The target is a rhodanese-related sulfurtransferase from Bacillota.

Target sequence: MSLDFISSKEVLKYIQQGDSVVIDIRDRKSYREGHIPGALSMPFDDFDENAPVLSGYGTIILCCERGATSLLLGRRLSRKGLRVLSIGGGMEAWRGPVV

Starting nanobody, numbered sequentially along the chain: EVQLQESGGGLVQAGGSLRLSCAASGRTSSILEVGWFRQAPGKEREFVAEINWRGGVTYYADSVKGRFTISRDNAKNTVYLQMNSLKPEDTAVYYCAAITRVDPGRRYWGQGTQVTVSS

Computed backbone of the complex, before any changes:
């Protein structure tokens, strides 16, 4: 079993290339206080695995606060055929720009 | 890289409606998000609404939820803010701002459009 973690530097590169989306699964208040540029707010507590927006990107990058929740959700989405990466350490470890 | 121009502001009575437009030009294919912000005299600029460009997901400040609607027309590279049930406290200069994938930490701001709501 491999863990599909991605670092802050790599996430920024994916954003700049344009075929990826960051999905922020923290609550909406945390998202509003600061999020990774271009991230969609889709909190874990009401996450819709069938949302059509998820099929519009080559790579989905999940972001939570510390990394564990995004790994669990990432495995569920991967079983549905989506290419999913998780930000190692979540927003706590994020060292790129915040908007 | 990206330039934004707001329009549609004006004077309106409380309870009325306005629709603001934010026309984007330049490298518009790089846009990730467009948001509306506002600044009343003597106050800090505050978030109003945003839309994620490709996914179309919207997000609103609590103070405007249910009254304002953000939307986009990608063919015209334009984002709209429909403002209904306007109140005097909505009086402000309204700015649109874009985030791009080329320089994702930077917001590109328009020049602003004045909205004045009289009681």
């Amino acid at each position: 079993m491999s863990l599909d973690f991605i670092s802050s530097k790599e996430v920024l590169k994916y954003i700049q290339q344009g075929d990826s989306v960051v999905i922020d699964i923290r609550d909406r208040k945390s998202y509003r206080e600061g999020h990774i540029p271009g991230a969609l707010s889709m909190p874990f507590d009401d996450f819709d695995e069938n949302a059509p927006v998820l099929s519009g990107y080559g790579t989905i990058i999940l972001c939570c606060e510390r990394g564990a929740t995004s790994l669990l959700l990432g495995r569920r989405l991967s079983r549905k055929g989506l290419r999913v990466l998780s930000i190692g350490g979540g927003m706590e470890a994020w060292r790129g720009p915040v908007v | 890289e990206v330039q934004l121009q707001e329009s549609g502001g004006g004077l309106v009575q409380a309870g009325g409606s306005l629709r603001l437009s934010c026309a984007a030009s330049g490298r518009t294919s790089s846009i990730l998000e467009v948001g509306w912000f506002r600044q009343a005299p003597g106050k800090e600029r505050e978030f109003v609404a945003e839309i994620n460009w490709r996914g179309g997901v919207t997000y609103y400040a609590d103070s405007v939820k249910g009254r304002f609607t953000i939307s986009r027309d990608n063919a015209k590279n334009t984002v709209y803010l429909q403002m209904n049930s306007l109140k005097p406290e909505d009086t402000a200069v309204y700015y649109c701002a874009a985030i791009t994938r080329v320089d994702p930490g930077r917001r590109y701001w328009g020049q602003g459009t004045q909205v004045t709501v009289s009681s």

All structures here are computed, and each verdict on binding comes from them rather than from measurement.

## Leucines in CDR3

Problem: Should we worry that R101L+P104L might harm binding?

Solution: No, predicted binding is about the same. On the binder, Leu101 still touches the target's Ile15 but loses arginine's packing and hydrogen bond with Gln16. Leu104 keeps proline's contact with target Pro37 and adds Pro97. Loss and gain may cancel, and the starting design remains the parent sequence.

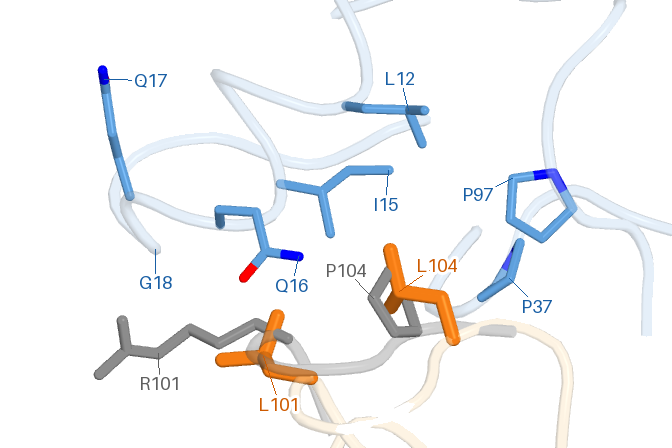
R101L+P104L near target Ile15, Gln16, Pro37 and Pro97, with old side chains gray, new ones orange and target residues blue. Here and below, any dashes link polar atoms that lie close in one sampled model; the text counts only contacts that most of the models share.

## Aromatics at 32 and 52

Problem: How would binding shift if the binder took on L32W+N52F?

Solution: It would likely weaken greatly. In the parent sequence, Leu32 rests against target Gly38 and Asn52 against target Leu40. The larger rings may not fit there, but the variant has no reliable placement in which to check. Neither mutation is kept.

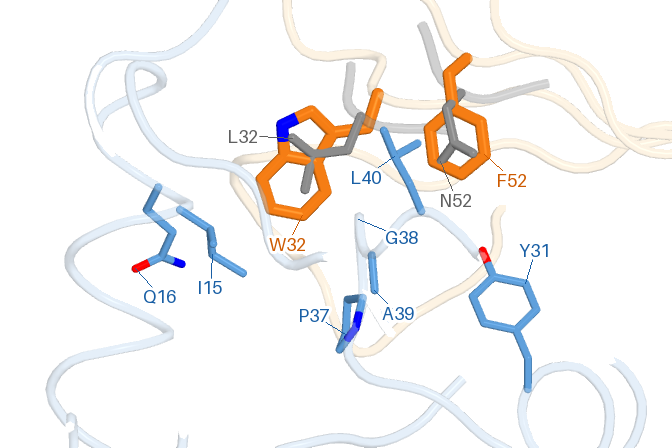
L32W+N52F near target Pro37, Gly38 and Leu40.

## The arginines at 101 and 107

Problem: Determine whether binding rises after R101K+R107W.

Solution: No, it is predicted to fall, so the parent sequence stays. Lys101 still meets target Ile15 and Gln16. Trp107 removes a positive charge near target Arg32 and only grazes Val99, while the binder's Gly55 gains a backbone hydrogen bond to target Tyr57. These contacts do not explain the decline.

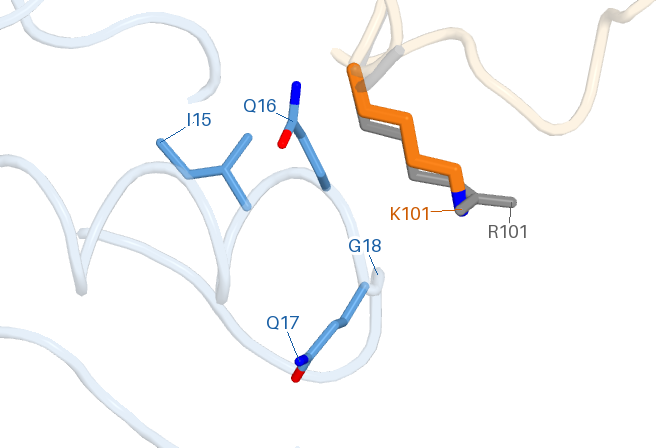
R101K beside target Ile15 and Gln16.

## A pair of phenylalanines

Problem: Is there reason to fear for binding with R54F+P104F?

Solution: Yes, binding is predicted to worsen sharply, and the variant is dropped. The binder's Arg54 lies against target Tyr57 and hydrogen-bonds to the backbone of target Gly18 and Gly56, bonds a phenyl ring cannot make. Its Pro104 touches target Pro37. With the variant's position uncertain, we cannot assign blame to either mutation.

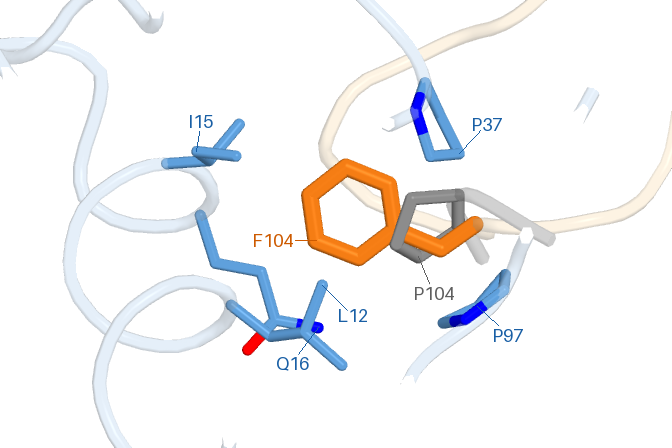
P104F among target Leu12, Ile15, Pro37 and Pro97.

## Shorter polar side chains

Problem: What would E33D+R54Q do to binding?

Solution: It would probably weaken it, so neither mutation is kept. Asp33 retains glutamate's hydrogen bond to the target's Gly38 backbone but loses the packing there and the bond to His35, perhaps for lack of reach. Gln54 trades arginine's backbone partners for a bond to target Tyr57. The binder also loses Glu50's bond to target Tyr31 and Ile99's contact with target Pro37.

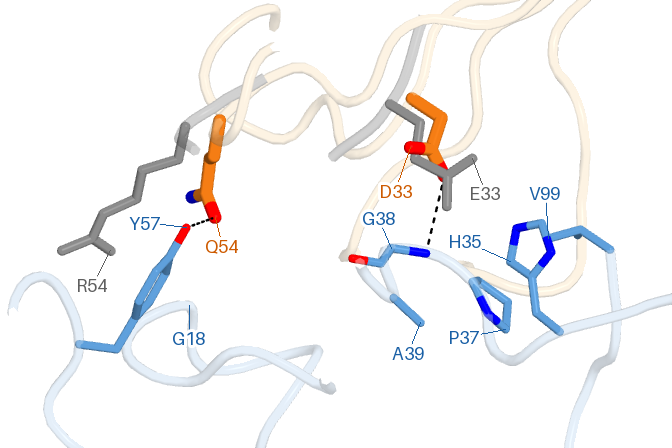
E33D+R54Q with target Gly18, His35, Gly38 and Tyr57.

## Valine and histidine

Problem: Decide whether R54V+R101H increases binding.

Solution: No, predicted binding falls steeply, and the parent sequence stands. Valine cannot reproduce the hydrogen bonds from Arg54 to target Gly18 and Gly56, and histidine may not reach target Ile15 and Gln16 as Arg101 does. No trustworthy complex emerges to confirm either idea.

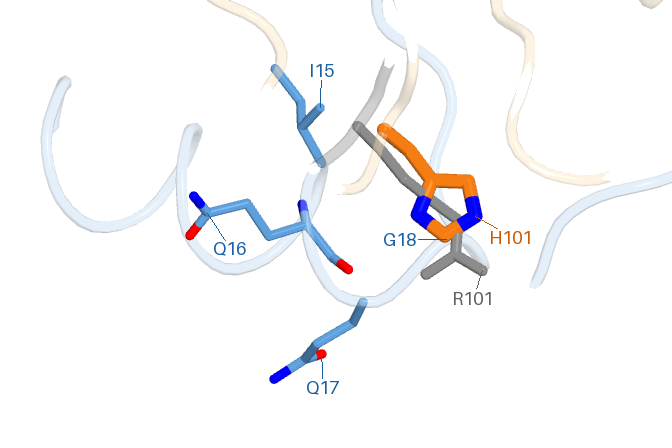
R101H near target Ile15, Gln16 and Gly18.

## Neighbors in CDR3

Problem: Should P104Q+G105R make us uneasy about binding?

Solution: Yes, binding is expected to be far weaker, and the pair is discarded. The binder's Pro104 sits on target Pro37, while Gly105 skims Pro37, Pro97 and Val99. Proline restricts a backbone and glycine permits unusual turns, so replacing both may reshape the loop, though the variant cannot be placed with confidence.

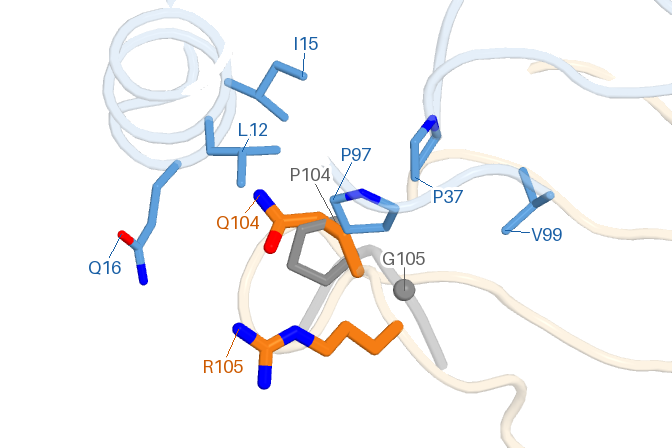
P104Q+G105R near target Pro37, Pro97 and Val99.

## Asparagine and lysine

Problem: How would binding respond to G105N+R107K?

Solution: It would likely drop a long way, so the parent sequence is retained. Asn105 rests on target Pro97, and the binder's Pro104 now does too. Lys107 has no stable partner, whereas arginine sits near target Arg32, and Glu33 stops packing against target Gly38. Such modest changes hardly explain the drop; a strained loop is one possibility.

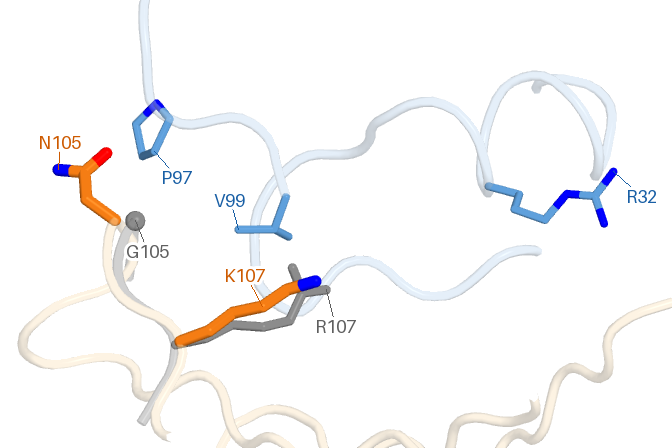
G105N+R107K with target Arg32, Pro97 and Val99.

## Serines in CDR2

Problem: Work out whether binding rises with G55S+Y59S.

Solution: Yes, it is predicted to rise, and this variant becomes the parent sequence. Gly55 only brushes target Val53 and Tyr57, whereas Ser55 settles against Leu40. Ser59 gives up tyrosine's packing with target Arg28, Tyr31 and Arg32 and its bond to the Arg28 backbone, yet the binder's Tyr60 backbone gains a hydrogen bond to Arg32. Removing the ring may let that arginine approach, but neither mutation is tested alone.

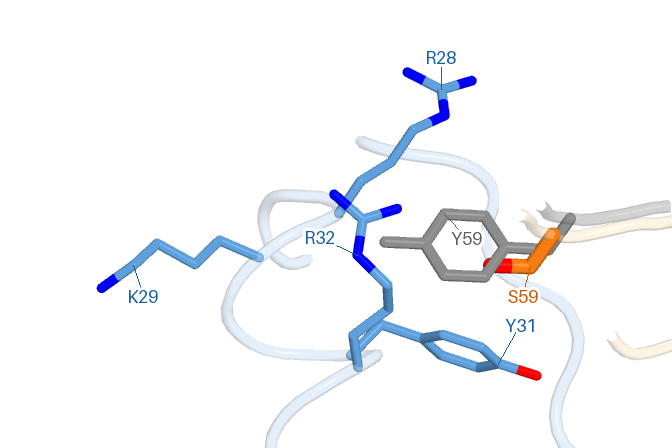
Y59S beside target Arg28, Tyr31 and Arg32.

## Neighbors in CDR2

Problem: Need we worry about binding after R54Y+S55A?

Solution: No, the prediction is about level, and the parent sequence stays. Ala55 touches target Leu40 as serine does. Tyr54 loses the bonds to target Gly18 and Gly56 and scarcely reaches Tyr57, while the binder's Glu33 loses its packing with target Gly38. Arginine's bonds thus seem dispensable here, so their loss may not explain the earlier declines.

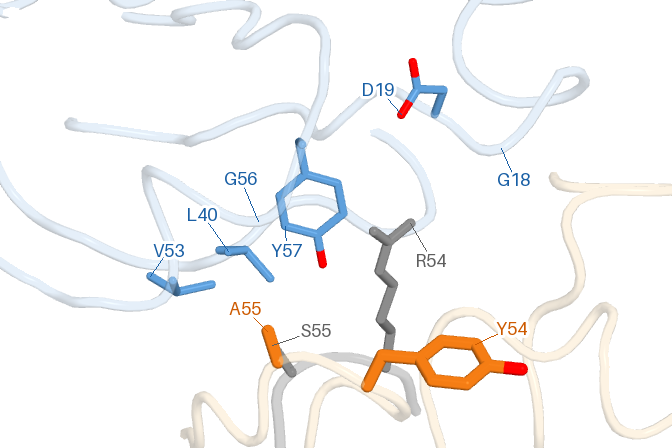
R54Y+S55A near target Gly18, Leu40, Gly56 and Tyr57.

## Threonine and phenylalanine

Problem: Which way would binding move with R101T+P104F?

Solution: It would probably strengthen, and both mutations join the parent sequence. Where proline meets only target Pro37, Phe104 also reaches Leu12, Ile15 and Pro97, a nonpolar patch suited to an aromatic ring. Thr101 stays against target Gln16 but leaves Ile15, which the binder's Leu32 now contacts. Recall that P104F fares badly alongside R54F in the starting design: its company evidently matters.

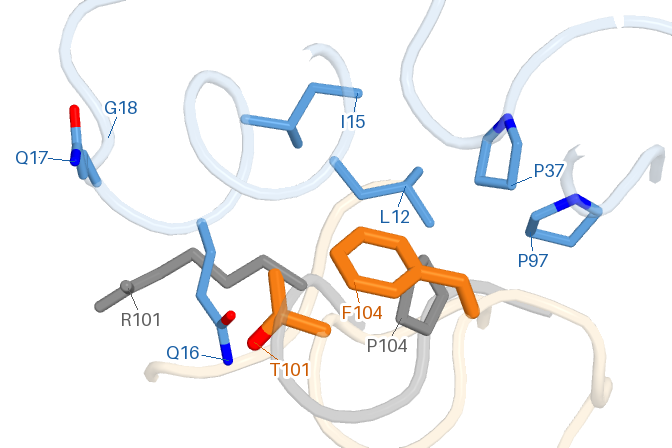
R101T+P104F among target Leu12, Ile15, Gln16, Pro37 and Pro97.

## Larger side chains at 55 and 57

Problem: Determine whether S55E+V57Y raises binding.

Solution: Yes, modelled binding rises, making this the parent sequence. Ser55 by now only grazes target Leu40, Val53 and Tyr57; Glu55 lies against them and hydrogen-bonds to that tyrosine. The binder's own new Tyr57 keeps valine's contacts with target Leu40 and Val53 and adds Met42.

Elsewhere, binder Glu33 gains packing with target His35, and binder Asn52 and Arg54 gain hydrogen bonds to target Ala39 and Tyr57, respectively. The fuller coverage plausibly outweighs the bonds lost from binder Glu50 and Ser59 to target Tyr31 and Arg32.

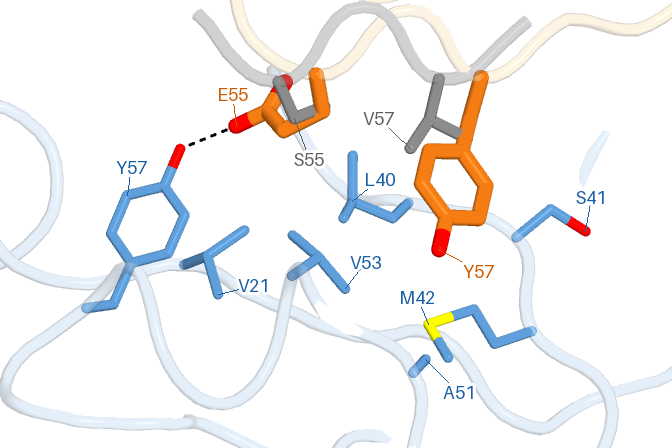
S55E+V57Y with target Leu40, Met42, Val53 and Tyr57.

## A charge reversal and a hydroxyl

Problem: Is E55R+F104Y a cause for concern about binding?

Solution: Yes, a large loss is predicted, and the variant is set aside. Arg55 touches target Val53, Gly56 and Tyr57 but lacks glutamate's Leu40 contact and hydrogen bond. Tyr104 bonds to the target's Pro37 backbone while leaving Ile15 and Gln16. The binder shifts, parting its Leu32 from target Pro37 and its Glu33 from target His35. Either mutation could drive that movement.

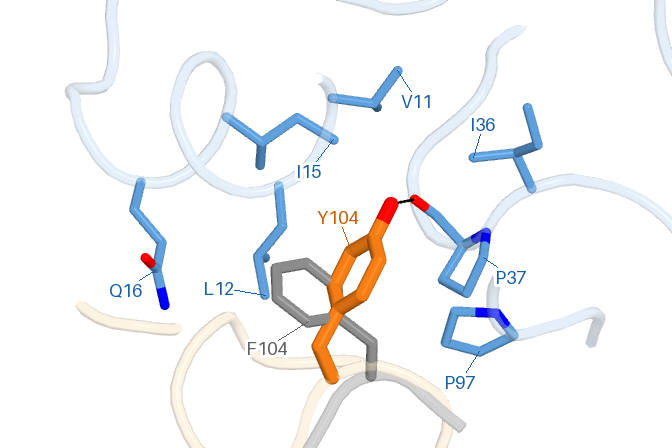
F104Y among target Leu12, Ile15, Pro37 and Pro97.

## Aspartate and serine

Problem: How would binding change under T101D+G105S?

Solution: It would probably hardly shift, so the parent sequence holds. Asp101 loses threonine's packing with target Gln16 but keeps the hydrogen bond made through its own backbone, which needs no particular side chain. Ser105, like glycine, just brushes target Pro97 and may be small enough to be tolerated. The binder's Ile99 leaves target Pro37 at no evident net cost.

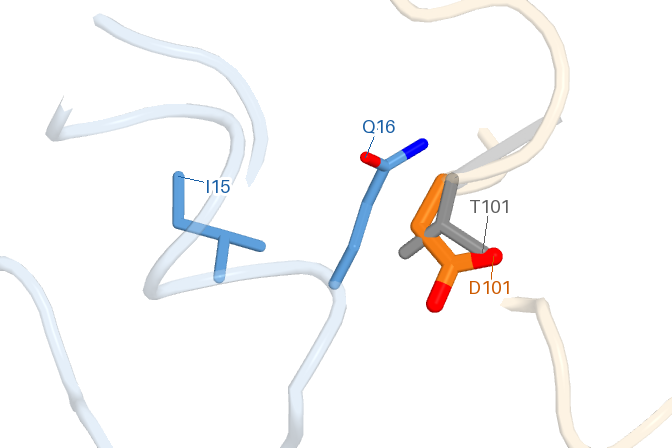
T101D beside target Ile15 and Gln16.

## Tryptophan and serine

Problem: Judge whether binding goes up after F104W+R107S.

Solution: No, it falls heavily in the prediction, and neither mutation is kept. The binder's Phe104 nestles among target Leu12, Ile15, Gln16, Pro37 and Pro97, while its Arg107 merely skims target Val99. Tryptophan may be too bulky, but the variant finds no dependable arrangement, and R107S cannot be cleared.

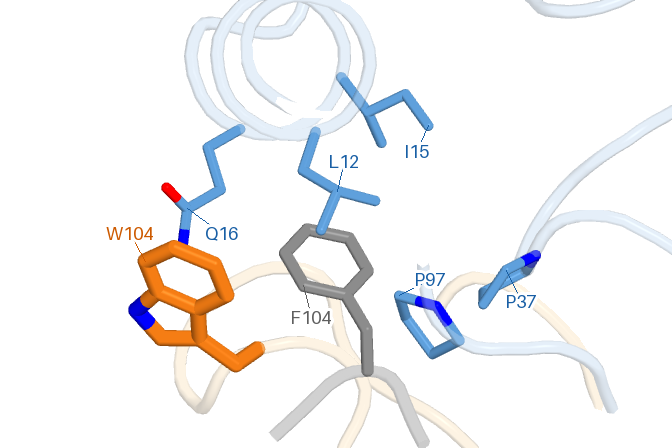
F104W, laid onto the parent's pose, near target Leu12, Ile15, Pro37 and Pro97.

## Aspartate and methionine

Problem: What would happen to binding with E33D+G105M?

Solution: It would likely weaken a great deal, leaving the parent sequence in place. Asp33 again keeps only the bond to the target's Gly38 backbone and loses His35. Met105 gains packing with target Pro97, but the binder's Phe47 leaves target Arg32, and its Asn52 and Arg54 lose bonds to target Ala39 and Gly56. Both a shorter acid and added bulk in the loop may contribute.

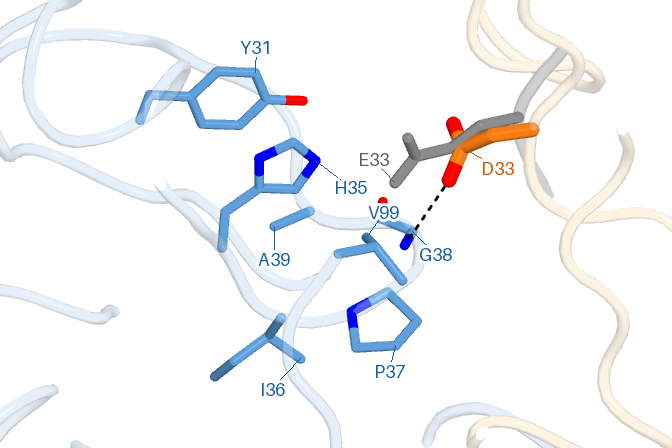
E33D near target His35, Gly38 and Ala39.

## What the target wants

The best design carries G55E+V57Y+Y59S+R101T+P104F and is predicted to bind far better than the start, with a confidently modelled interface.

Final sequence: EVQLQESGGGLVQAGGSLRLSCAASGRTSSILEVGWFRQAPGKEREFVAEINWREGYTSYADSVKGRFTISRDNAKNTVYLQMNSLKPEDTAVYYCAAITTVDFGRRYWGQGTQVTVSS

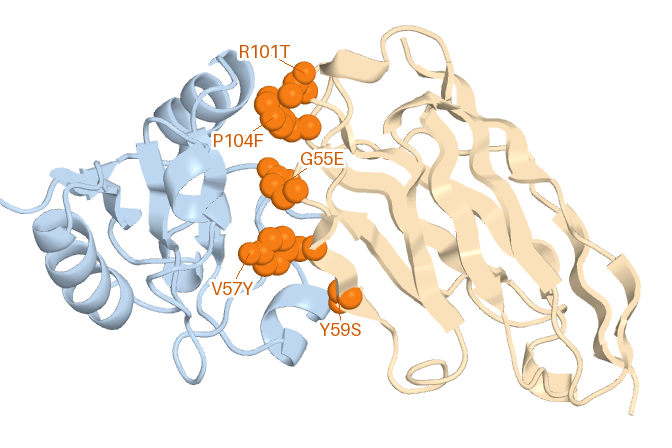
The whole final complex, with the target pale blue, the binder pale orange and side chains that differ from the start as orange spheres.

The predictions favor covering two largely nonpolar patches, although paired mutations make each preference an inference. Phenylalanine at binder position 104 suits the patch of target Leu12, Ile15, Pro37 and Pro97, supported by binder Leu32 and Ile99. Glutamate at 55 and tyrosine at 57 cover target Leu40, Met42, Val53 and Tyr57.

Around these patches, the models favor polar partners: binder Glu33 for target His35 and Gly38, and binder Asn52 and Arg54 for the target's backbone, though tyrosine is tolerated at 54 in one setting. Small side chains suffice at 59 and at 101, whose backbone bonds to target Gln16. Target Arg32 is met by the binder's Phe47 and a salt bridge from Asp62.

The predictions argue against shortening binder Glu33, placing large rings at both 32 and 52, or exceeding serine's size at 105. Variants with arginine at 55, or glutamine, tyrosine or tryptophan at 104, also fare poorly. So does every variant that replaces Arg107, for reasons its contacts do not reveal.